Client: The target is a PAS domain-containing protein from Henriciella.

Target sequence: MTYHNVTGVAEMTAKAGFRGLNAAQREIISHWYEVKGGRLVPGKADIDPGALRAHLASISIVEVDLRGQARFRIAGSGLRRILGGEMRGRLINELERDKADMWSLGLMAAIDRVEPVGGIIDRAKDRHAWLRLPLGSAGTSSFVLCHDVLLAHEVPEEPKGFGLFSAAPSGLAA

Starting binder: MYKEYLEKIRKKYPNPNIAFAIDVVKHRIEKGKPKPLIEQQINILHRLVKKHAKENKISLELFSEKKLKELKKEVLDR

Backbone model:
Amino acid sequence: MTYHNVTGVAEMTAKAGFRGLNAAQREIISHWYEVKGGRLVPGKADIDPGALRAHLASISIVEVDLRGQARFRIAGSGLRRILGGEMRGRLINELERDKADMWSLGLMAAIDRVEPVGGIIDRAKDRHAWLRLPLGSAGTSSFVLCHDVLLAHEVPEEPKGFGLFSAAPSGLAA
Amino acid sequence: MYKEYLEKIRKKYPNPNIAFAIDVVKHRIEKGKPKPLIEQQINILHRLVKKHAKENKISLELFSEKKLKELKKEVLDR
């Protein structure tokens, strides 16, 4: 899918957001687009663990209820490095406050915009790259496919498009 | 009113996470999301600004507890 529309700074920033995605995140986004087909989002059951097996340690699925309470339903073991413990069954609001706040923002943005969102959070010795992809609802709950990894720290640059994006990734169609 | 105010916050507290949180709040208001869910995101925004202001020794006057209550009243009593 190719996106060619220059209507404002926000849309140009959204396109630029995919410049900072790592290879795993590009692969996960490509899978998400493939399995959703013509629907707005895929269902949770459409996500193929086999297609994403190289990334399962960094993948989680979060359920968000109507009141905004969020809970890990599936959580790769690699999340321990980021969150400090095993996450399956844990509530987002049980995380350290800063982490809980940033997870909540990303989850809500993905759900509200009905599209992938992602960004990078600078940490003292590394960078946390995060990705939130909305999935179909079940009953009154919404689901979000999440990917989170720690990257080597680089010279800081303001993440113009990477922090906020809404455009369909044209590079993934290749 | 709240849009212009949120843009003042974005300029006063130049932080990518604050900018992101502002965009989330604006989107939820514009889409008419349930008031408790809008308030949740406003509270997150306030915590991020308070942390940023403390770390950078910047005044929180623009987004004091009084200003937080005024923002909530404007947005949630609509």

Consultant: The structures and binding outcomes discussed here all come from prediction, not from measurement.

Client: What happens with His27Phe and Pro36His together in the binder?

Consultant: Computed binding goes up, and this variant becomes the reference, the design that further swaps build on. Phe27 gives up histidine's hydrogen bond to the backbone of target Asp112, but lies against both Asp112 and Arg113. His36 reaches target Arg67, where proline had no lasting contact, and binder Gln40 gains a hydrogen bond to that arginine's backbone. Either swap could be responsible.

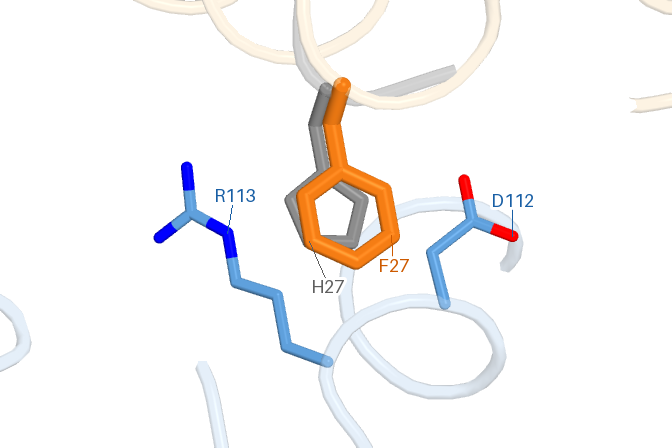
His27Phe beside target Asp112 and Arg113, with the old side chain gray, the new one orange and target residues blue. Each close-up shows one of several predicted models, with close polar atoms joined by dashes; some don't hold up in repeat predictions, and the text doesn't count them.

Client: What about Arg47Pro, in the binder's third helix?

Consultant: It scores far below the reference. Arg47 forms a salt bridge with target Asp101 and rests against target Arg97 despite their like charges. With proline, the binder cannot be placed reliably. Losing the bridge and distorting the helix are both plausible causes.

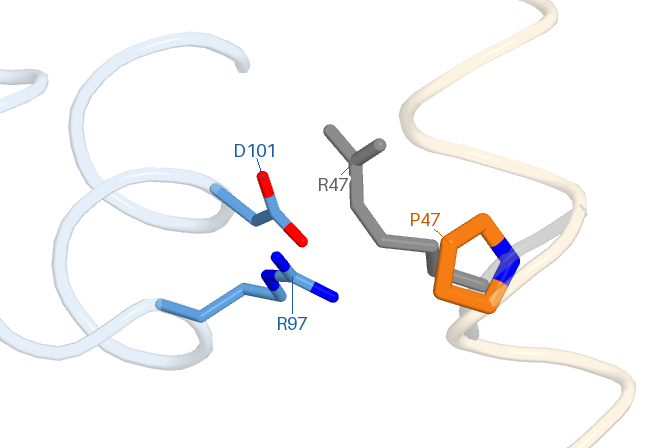
Arg47Pro laid onto the earlier design's pose, with target Arg97 and Asp101.

Client: And Ile44Arg, a turn earlier?

Consultant: The calculation strongly disfavors it. Ile44 sits against target Asp101 and Leu105, while the arginine variant has no dependable docked arrangement. A long, charged side chain probably fits poorly against that leucine, even with an aspartate nearby.

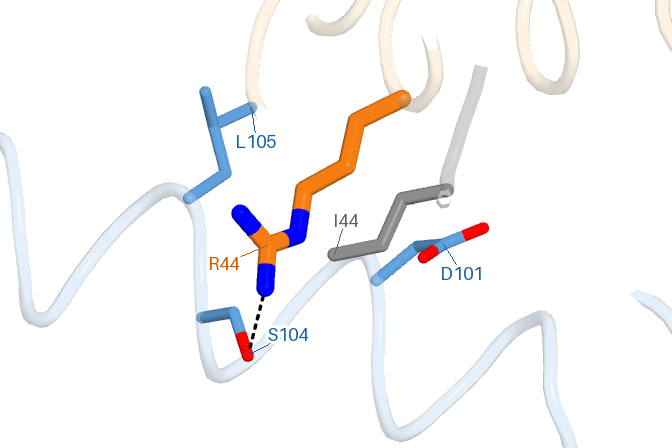
Ile44Arg with target Asp101, Ser104 and Leu105.

Client: How does Phe20Tyr fare, in the second helix?

Consultant: Computed binding goes down sharply. Phe20 nestles among target Leu105, Gly106, Ala109 and Trp130, of which tyrosine keeps only Leu105. The binder shifts, and its His36 and Gln40 lose hold of target Arg67. This largely nonpolar patch seems unable to accommodate the added hydroxyl.

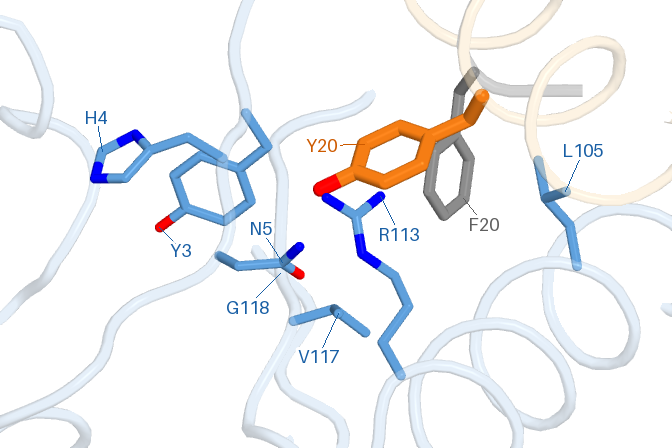
Phe20Tyr with target residues including Leu105, Arg113 and Val117.

Client: What does Asn17Lys do in that same helix?

Consultant: It scores above the reference and takes its place. Both side chains touch target Met102, though the binder settles differently. Lysine's longer hydrocarbon stem may suit methionine, but the contacts don't establish the reason.

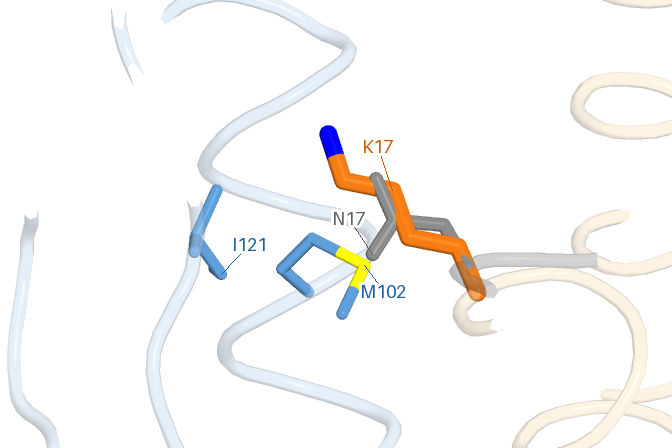
Asn17Lys with target Met102 and Ile121.

Client: Suppose Lys17Leu is paired with Phe27Tyr?

Consultant: That pair is computed to be very unfavorable. Leu17 leaves target Met102 and only grazes Leu105. Tyr27 hydrogen-bonds to the backbone of target Asp112 but loses Arg113. The binder moves, and its Lys33 no longer forms a salt bridge with Asp112. This variant alone cannot divide the blame.

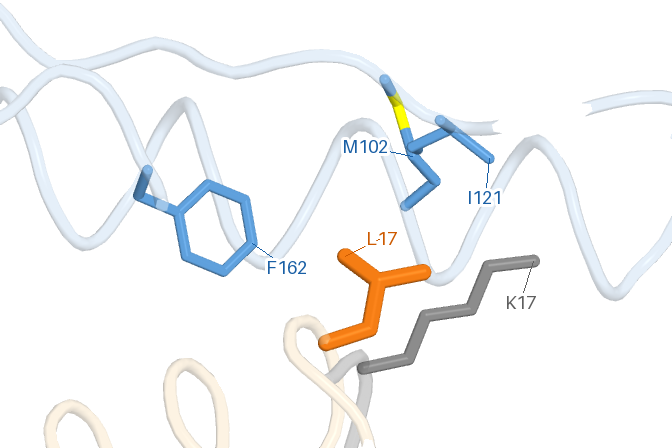
Lys17Leu with target Met102, Ile121 and Phe162.

Client: And Lys17Leu by itself?

Consultant: It scores below the reference, though less severely than the pair. Position 17 trades target Met102 for Leu105 as the binder repositions. Hydrophobicity alone apparently isn't enough here; lysine's reach or charge may matter.

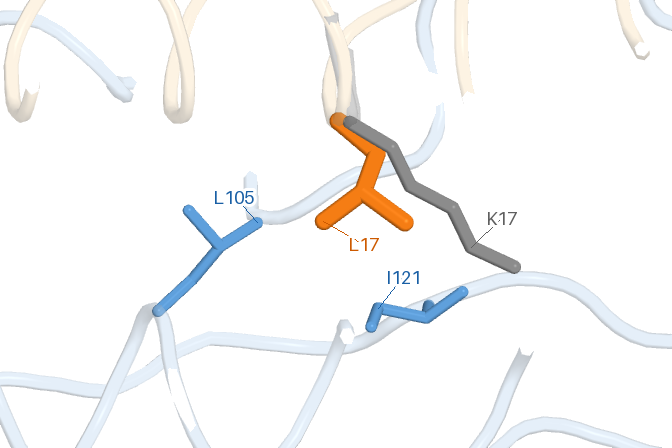
Lys17Leu with target Leu105 and Ile121, the old binder laid onto the new pose.

Client: What about Phe27Tyr with Lys67Gly?

Consultant: Computed binding is about unchanged, so the reference stays. Tyr27 again exchanges contact with target Arg113 for a hydrogen bond to the Asp112 backbone, and binder Gln41 loses its hydrogen bond to target Ser104. Binder position 67, in the fourth helix, has no persistent target contact either way. Tyrosine thus looks tolerable at 27, at least with Lys17 present.

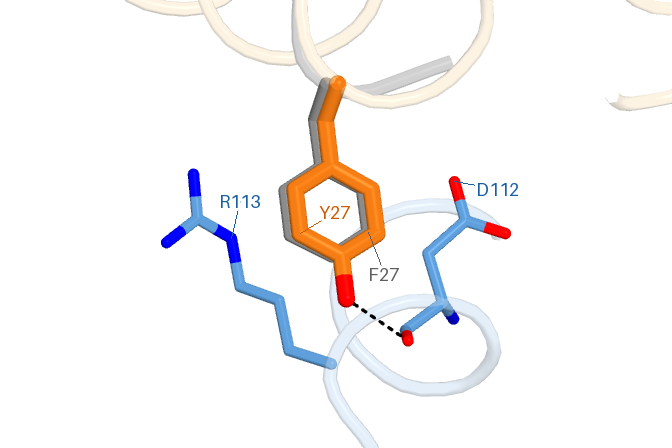
Phe27Tyr with target Asp112 and Arg113.

Client: How does Leu48Phe do, in the third helix?

Consultant: The calculation disfavors it. In the reference, Leu48 only brushes target Leu105, whereas phenylalanine presses against Asp101 and Leu105. Added contact doesn't explain a decline, although the larger ring might crowd its neighbors.

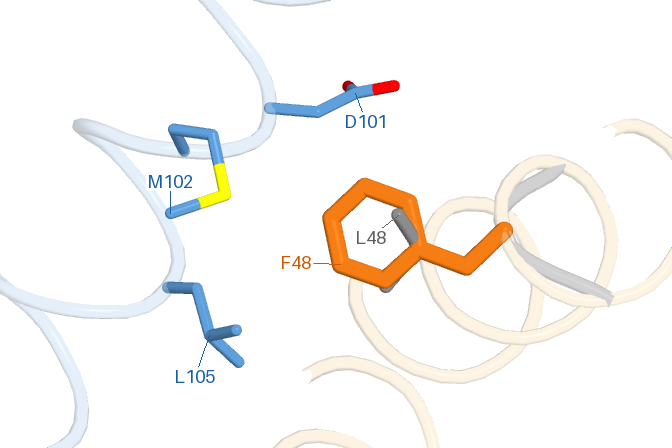
Leu48Phe with target Asp101, Met102 and Leu105, the old binder laid onto the new pose.

Client: What comes of combining Phe20Ile and Phe27Glu?

Consultant: The variant scores far below the reference. In a shifted arrangement, Ile20 leaves the patch around target Leu105 and Trp130 for Phe162 and Leu164. Glu27 touches only target Asp112, another acid. Binder Asp23 gains a salt bridge to target Arg113, but binder Lys33 loses its own to Asp112. Both the vacated patch and charge repulsion could contribute.

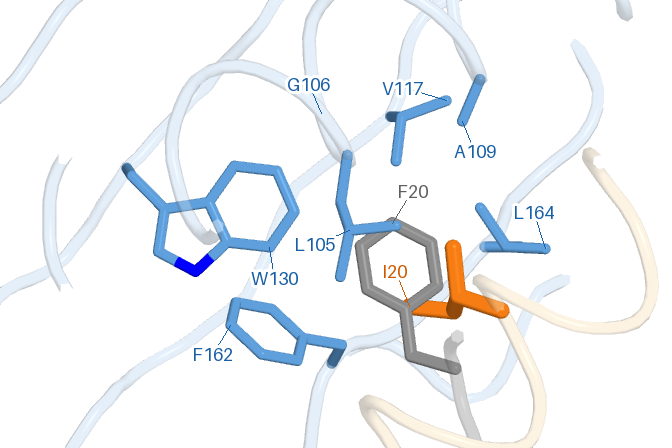
Phe20Ile with target Leu105, Gly106, Ala109, Val117, Trp130, Phe162 and Leu164.

Client: And Gln41Tyr with Lys51His, both in the third helix?

Consultant: They score about level with the reference and aren't kept. Tyr41 replaces a hydrogen bond to target Ser104 with contact across Ser104, Leu105 and Met108. His51 loses lysine's salt bridge to target Asp98, and as the binder shifts, its His36 and Gln40 let go of target Arg67. Gains and losses may cancel.

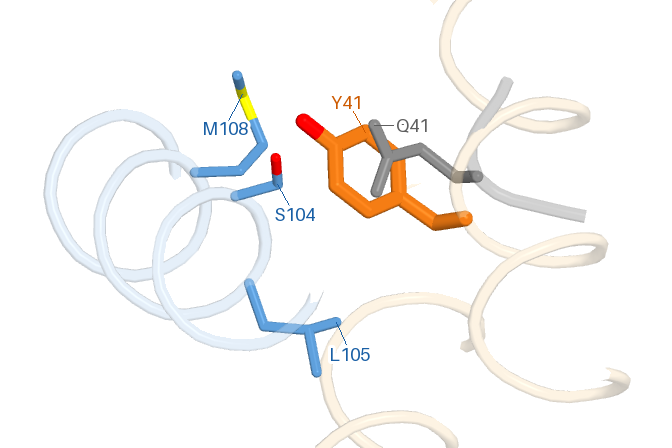
Gln41Tyr with target Ser104, Leu105 and Met108.

Client: What does Arg28Asn do, in the second helix?

Consultant: Computed binding holds roughly steady, and the reference stands. Arg28 lies against target Met108 and forms a salt bridge with Asp112, while asparagine just hydrogen-bonds to Asp112. Binder Gln40 and Gln41 also lose their hydrogen bonds to the target. A positive charge at 28 appears dispensable.

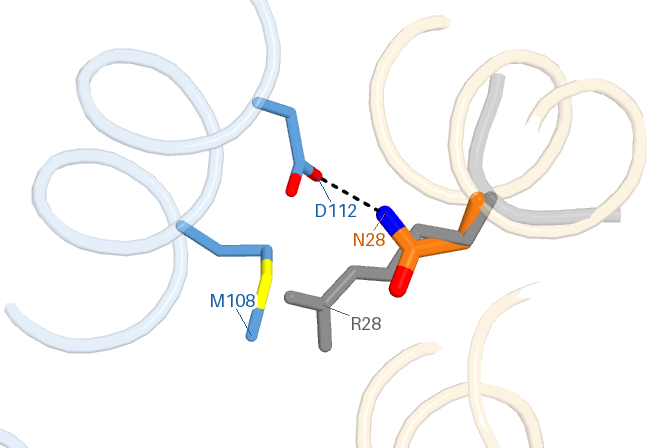
Arg28Asn with target Met108 and Asp112.

Client: How about Gln41Asn together with Arg47Lys?

Consultant: Computed binding goes down steeply. Asn41 touches target Met108 but lacks the hydrogen bond to Ser104. Lys47 preserves arginine's contacts, including the salt bridge to target Asp101, yet the binder moves and its Lys33 parts from target Asp112. The local changes hardly explain so large a drop, and neither swap is tested alone.

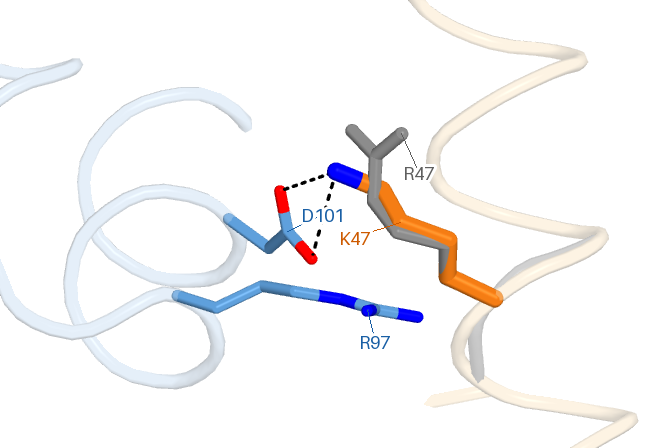
Arg47Lys with target Arg97 and Asp101, the old binder laid onto the new pose.

Client: What happens with Val24Pro, in the second helix?

Consultant: It is computed to be highly unfavorable. Valine leans on target Leu105, while proline makes no stable contact. The binder shifts, separating its Phe27, Lys33 and Gln40 from target Arg113, Asp112 and Arg67, respectively. Proline lacks a backbone amide hydrogen and probably disturbs this helix.

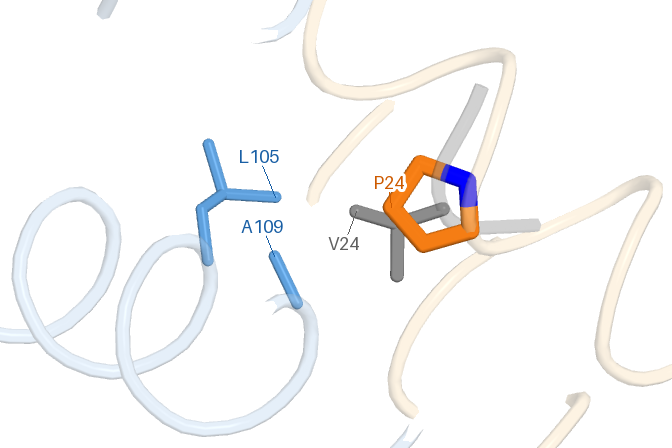
Val24Pro with target Leu105 and Ala109.

Client: And Arg28Gln?

Consultant: The calculation favors it, making it the new reference. Gln28 hydrogen-bonds to target Asp112, giving up arginine's salt bridge and Met108 contact, and binder Gln41 loses its bond to target Ser104. Asparagine does the same without a gain. Glutamine's extra length may allow better geometry, since binder Gln40 now keeps its bond to target Arg67.

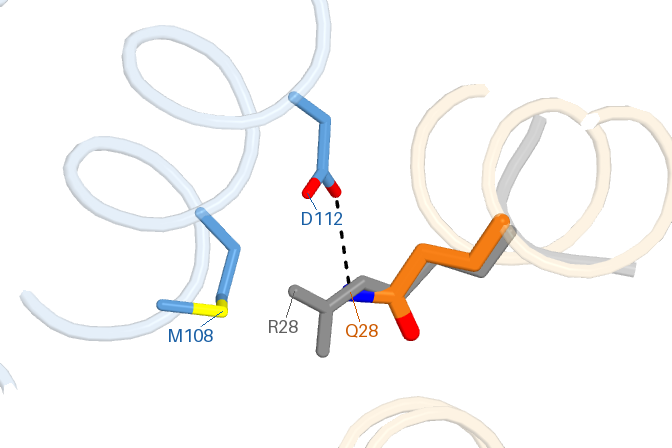
Arg28Gln with target Met108 and Asp112.

Client: Which design comes out best overall?

Consultant: The one carrying Asn17Lys, His27Phe, Arg28Gln and Pro36His. It scores far above the start, and its interface is predicted with confidence.

Its sequence is: MYKEYLEKIRKKYPNPKIAFAIDVVKFQIEKGKPKHLIEQQINILHRLVKKHAKENKISLELFSEKKLKELKKEVLDR

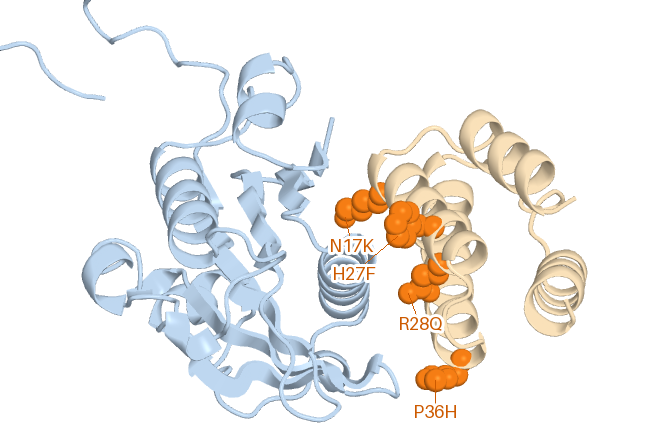
The final complex, with the target pale blue, the binder pale orange and side chains that differ from the start as orange spheres.

Client: So what does this target want from a binder?

Consultant: The predictions favor a nonpolar center around target Leu105, supplied by binder Phe20, Ala21, Val24 and Ile44. Phenylalanine suits position 20, where it also reaches target Gly106, Ala109, Val117 and Trp130. Nearby, binder position 17 does better with lysine than asparagine or leucine, ending up against target Met102 and Ile121.

Around target Asp112 and Arg113, they favor a binder with an aromatic ring at 27, a hydrogen-bonding glutamine at 28 and a salt bridge from Lys33. That bridge disappears in several strongly disfavored variants, though Lys33 itself is never swapped. Along the third helix, the best design sets His36 and Gln40 against the target's Leu66–Arg67 loop and Gln41 against target Met108, while its Arg47 and Lys51 pair with target Asp101 and Asp98.

The predictions argue against proline at helical positions 24 and 47, arginine at 44, tyrosine at 20 and phenylalanine at 48. They also disfavor Phe20Ile with Phe27Glu, and even the conservative-looking Gln41Asn with Arg47Lys.